User: How does this starting minibinder sit on its target, a homing endonuclease from an unclassified Caudoviricetes virus?

Target: MIKRCCMNNKIQLTEESYKDNPVLRYNGDKYYIIPNFNQYAISKAGEILNIKRDSTVSTYVGIDNYEHCTLHKKGKKYRKRVHRIMGKVFLGNPPVINHKDGDKSHNHLDNLERSSHQENIQHAYNNGYYQSTYKVVIRCTCKKTNESVVCRSMREAQRYTGVDRHRIKTFLNNTRPNYTNWIFAIV

Starting design: MEEKIEKHFKEILKNTPKIEDALIIAGAIDNIILAKIFLRLILERPMTKKEFKIFKKSLEYEDVWEYIEEDEELNELYEKKEKEFK

Reply: Its first helix lies along target Y125, Y130 and Y134, its second covers target V150, and its I32 rests on target P95. Binder E60, E62, D63 and E66 pair with target lysines and arginines. All structures and outcomes here are computed, and only experiments could confirm them.

User: Does D to E at position 63, with E to M at 66, improve recognition?

Reply: No, predicted recognition worsens. E63 keeps the salt bridge to target K80 but leaves Y78. Uncharged M66 gives up the salt bridge to target K88 and the hydrogen bond to N36.

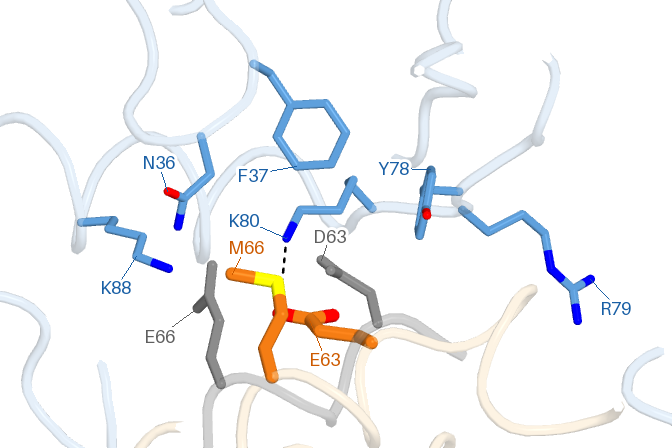
Mutations D to E at 63 and E to M at 66 near target K80 and K88, with old side chains gray, new ones orange and target residues blue. The close-ups each come from a single predicted structure, whose polar contacts are dashed; the discussion ignores those that don't recur across predictions.

User: Does I to S at position 5, with D to L at 21, lose affinity?

Reply: Yes, predicted affinity falls. Small S5 no longer packs against target Y130, and leucine cannot replace D21's hydrogen bond to the backbone of target V150. The binder shifts.

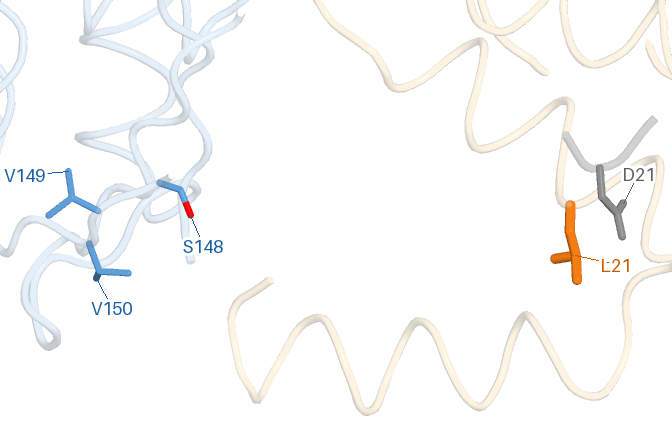
D to L at 21, beside target V149 and V150.

User: Would K to I at position 4, I to K at 24, Y to K at 61 and E to R at 62 beat the running best?

Reply: Probably not; it is predicted to fall short. I4 loses target Y125, K24 only grazes target V150, and the binder shifts. R62 trades a salt bridge with target R152 for likely repulsion near R79.

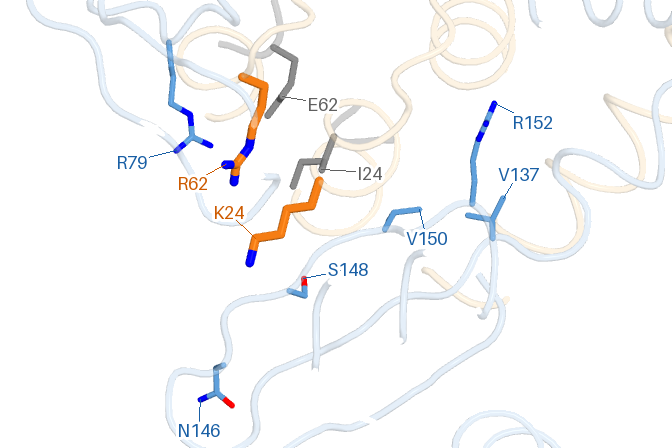
I to K at 24 and E to R at 62, near target V150, R152 and R79.

User: Does I to V at position 32, with E to D at 60, improve recognition?

Reply: No, predicted recognition worsens. Both side chains shorten, where I32 packs against target R84 and P95 and E60 reaches target K76. No reliable pose emerges, so the new contacts are unknown.

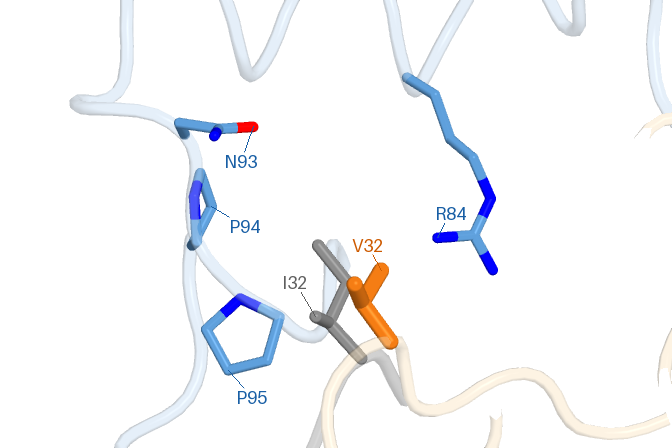
I to V at 32, beside target R84 and P95.

User: Does E to Q at position 60, with N to K at 75, cost affinity?

Reply: No, it gains predicted affinity and becomes the running best. Q60 exchanges the salt bridge with target K76 for packing on Y78, while position 75 stays off the interface. Binder D63 now engages target R79 and R81, which may outweigh the lost bridge.

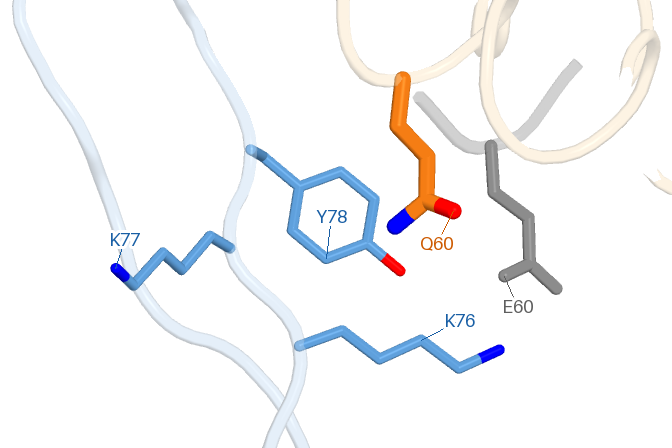
E to Q at 60, beside target K76 and Y78.

User: Would Q to R at position 60, with W to M at 65, outdo the running best?

Reply: Probably not; the prediction is far worse. R60 packs against target Y78 and K76, despite sharing the lysine's charge. M65 loses tryptophan's packing on target F37 and Y78, and binder D63 releases target R79 and R81. Neither mutation can be blamed alone.

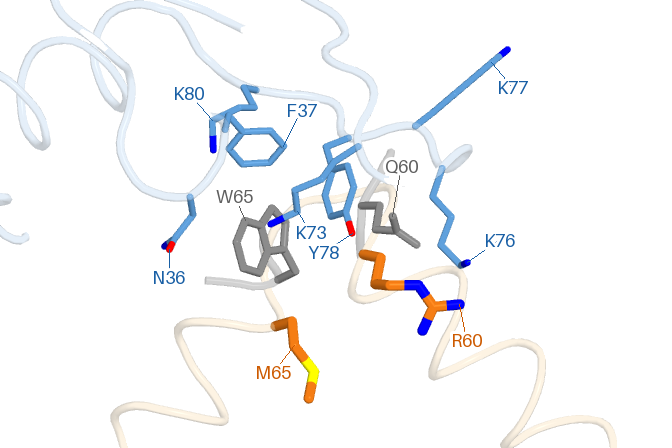
Q to R at 60 and W to M at 65, near target F37, K76 and Y78.

User: Is recognition improved by D to F at position 21 and D to N at 63?

Reply: No, it is predicted to worsen. F21 still packs on target V149 and V150 but lacks the hydrogen bond. Neutral N63 hydrogen-bonds to target K80 but cannot keep the salt bridges to K80 and R81.

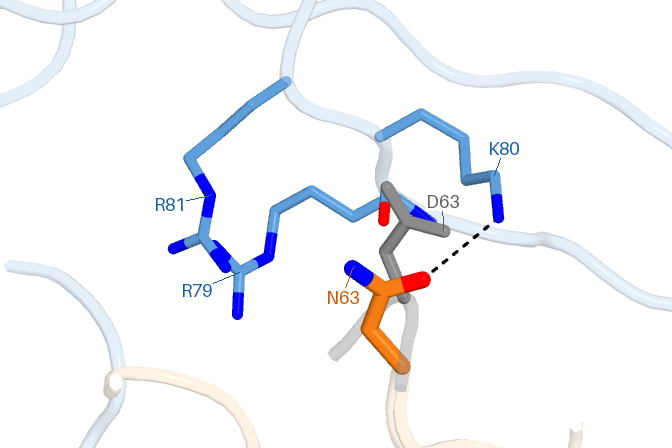
D to N at 63, beside target K80 and R81.

User: Does M to E at position 1, with F to M at 9, lose affinity?

Reply: Yes, predicted affinity drops. E1 packs on target Q122 and Y125 as methionine does, and M9 gains target Y134. Binder Y67 loses its hydrogen bond to target R81, but the contacts offer no clear explanation.

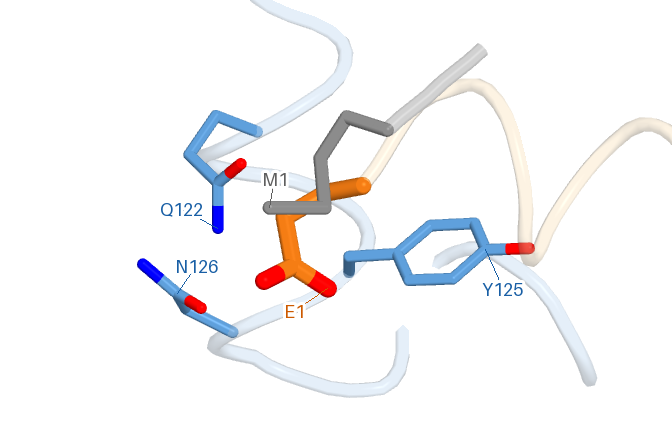
M to E at 1, beside target Q122 and Y125.

User: If built, would I to V at position 29, with I to E at 37, beat the running best?

Reply: Probably not; it is expected to trail. Position 29 only brushes the target either way, and 37 makes no lasting contact. The cost may be indirect, as binder M1 leaves target Y125 and binder Y67 leaves target R81.

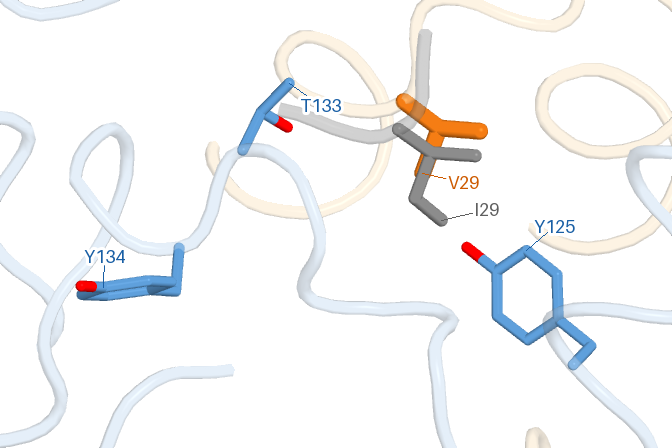
I to V at 29, near target T133 and Y134.

User: Does G to D at position 27, with W to Y at 65, improve recognition?

Reply: No, modelled recognition worsens. D27 adds salt bridges to target R81 and R152, but Y65 loses target F37, and binder Q60 comes off target Y78. Extra charge pairs evidently don't guarantee a gain.

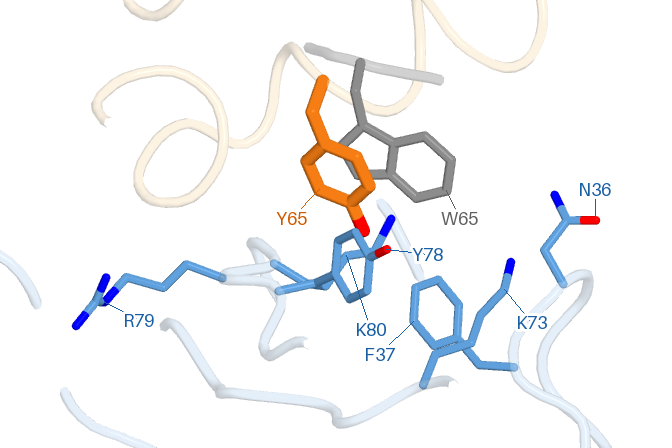
W to Y at 65, near target F37 and Y78.

User: Is affinity lost with K to I at position 4 and N to I at 31?

Reply: Yes, predicted affinity falls sharply. K4 packs on target Y125 and N31 on target V96 in the running best. With both made isoleucine, the pose is too uncertain to show why.

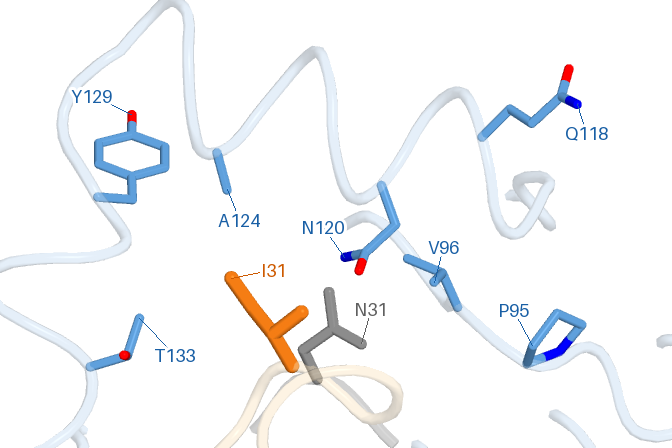
N to I at 31, beside target V96.

User: Would F to L at position 9, D to S at 21, Y to A at 61 and E to I at 66 do better?

Reply: Probably not; it is predicted to fall far short. There is no dependable pose. Removing the side chains that meet target V150, R79, K80 and K88 plausibly weakens several anchors at once.

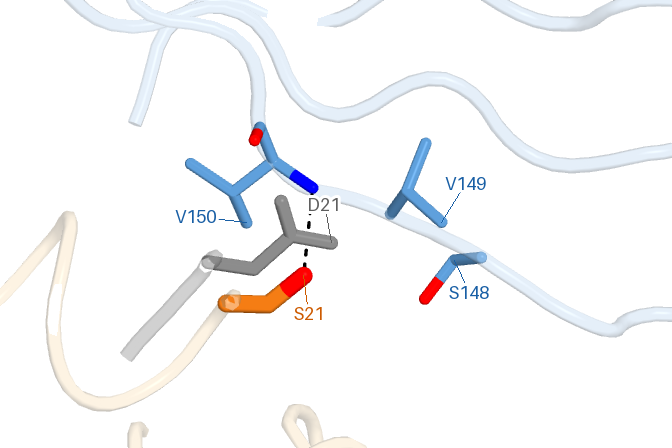
D to S at 21, beside target V149 and V150.

User: Do I to L at position 25, G to N at 27, A to K at 28 and E to D at 70 improve recognition?

Reply: No, predicted recognition is much worse. L25 moves from target V150 and V187 to Y134, K28 meets target V137, and the shorter D70 keeps target K88 but loses N36. Binder N15 and T16 also release target R139, suggesting that this edge is dislodged.

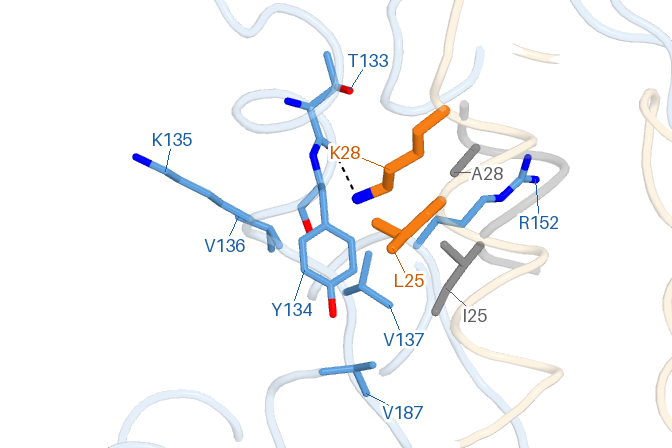
I to L at 25 and A to K at 28, near target Y134, V137 and V187.

User: Does Q to R at position 60, with Y to E at 61, lose affinity?

Reply: No, predicted affinity rises, making this the running best. R60 packs on target K76 and Y78 and forms a backbone hydrogen bond with R79, which E61 only skims. The added acid may offset arginine's charge on this basic surface, though that is an inference.

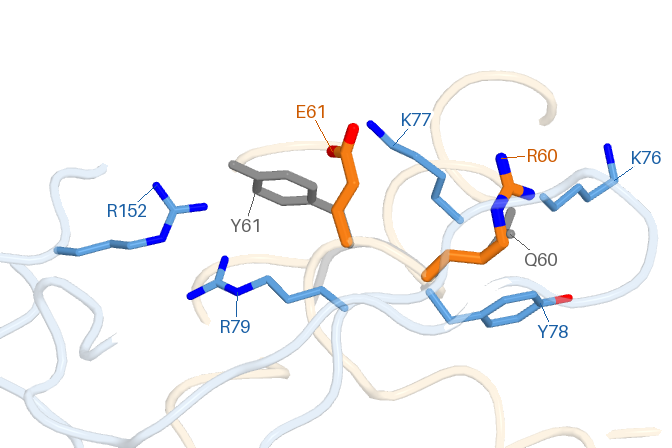
Q to R at 60 and Y to E at 61, near target K76, Y78 and R79.

User: Would E to D at position 2, D to E at 30, K to E at 56 and W to M at 65 beat the running best?

Reply: Most likely, yes; it is predicted to bind better and is carried forward. E30 keeps target Y66 and R84, drops the K135 salt bridge, and bonds backbone to backbone with Q131. That pairing with target T133 passes to binder A28. M65 retains only target Y78, and positions 2 and 56 make no lasting contact. The loop's new fit may help, but no mutation is isolated.

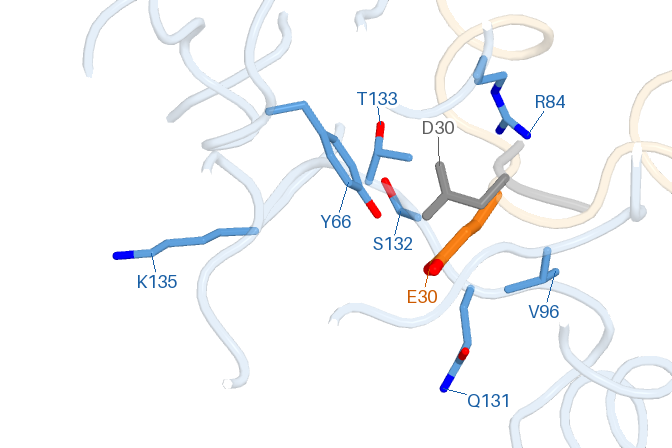
D to E at 30, near target Y66, R84, Q131 and T133.

User: Do T to V at position 16, A to V at 28, D to S at 63 and E to Q at 70 improve recognition?

Reply: No, predicted recognition worsens greatly. V16 lacks the hydroxyl to bond with target R139, and V28 leaves target T133. Neutral S63 and Q70 find hydrogen bonds but forfeit salt bridges to target K80, R81 and K88. The binder shifts.

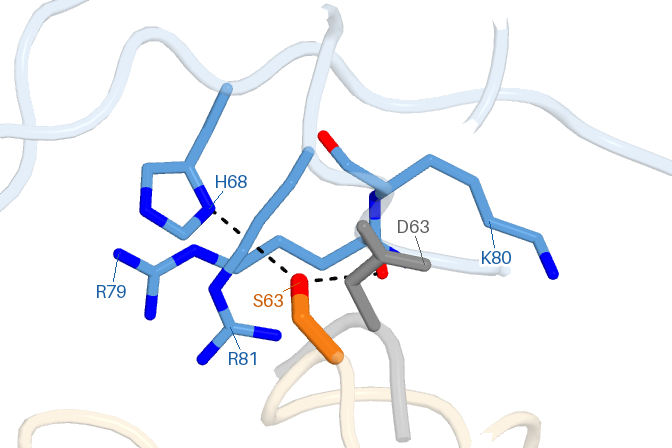
D to S at 63, near target H68, R79, K80 and R81.

User: Does T to I at position 16, with E to R at 69, cost affinity?

Reply: Yes, the predicted loss is large. I16 drops the hydrogen bond to target R139, and binder I25 leaves target V150. Position 69 has only glancing contact either way, though arginine adds positive charge near a basic surface.

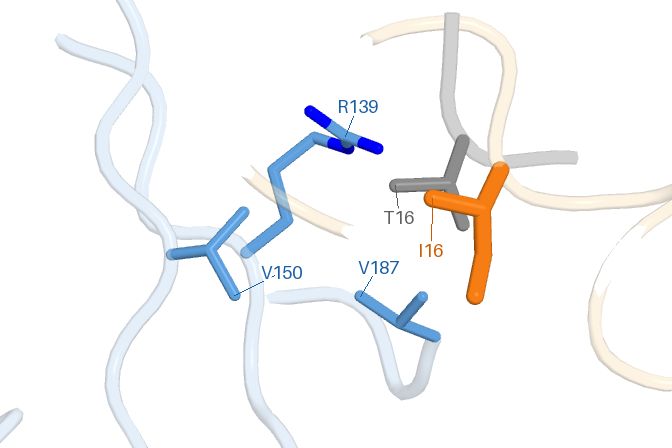
T to I at 16, near target R139 and V187.

User: Would I to M at position 29, E to Q at 62, D to E at 63 and E to D at 69 beat the running best?

Reply: Probably not; it is predicted to be far weaker. M29 keeps target Y130, but Q62 loses the salt bridge to target R152. The longer E63 holds target R81 and reaches H68 while losing its K80 bridge, and binder R60 detaches.

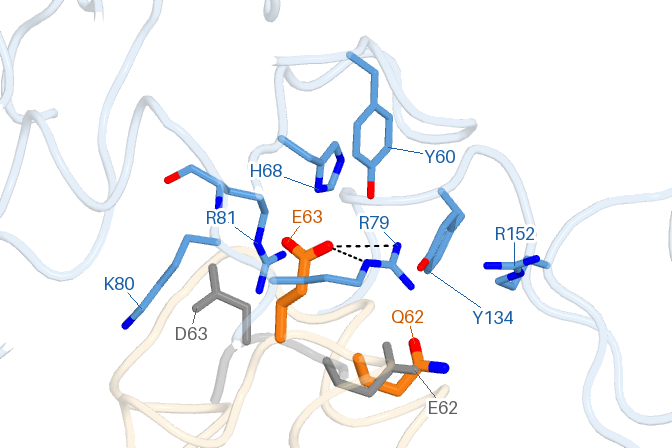
E to Q at 62 and D to E at 63, near target K80, R81 and R152.

User: Which candidate is best overall?

Reply: The one carrying D2, E30, E56, R60, E61, M65 and K75. It is predicted to bind far better than the start, with a confidently modelled interface.

Final design: MDEKIEKHFKEILKNTPKIEDALIIAGAIENIILAKIFLRLILERPMTKKEFKIFEKSLREEDVMEYIEEDEELKELYEKKEKEFK

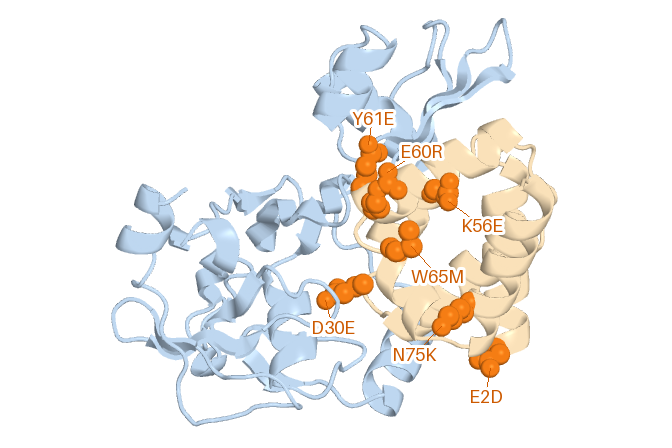
The whole final complex, target pale blue and binder pale orange, with side chains that differ from the start as orange spheres.

User: What does this target want from a binder?

Reply: The predictions favor acids facing its basic residues: binder D63 at target K80 and R81, E62 at R152, and E66 and E70 at K88. They favor polar side chains at 16 and 21, threonine for target R139 and aspartate for the V150 backbone. Hydrophobic packing comes from binder I24 and I25 on target V150, I32 on P95, and I5 on Y129. Binder E30 fits against the target loop around Q131, and R60 and M65 meet target Y78, although their benefit depends on accompanying mutations.

Since mutations come in groups, each preference is tentative. The predictions argue against neutralizing those anchoring acids, lengthening D63, or putting hydrophobic side chains at 16 and 21.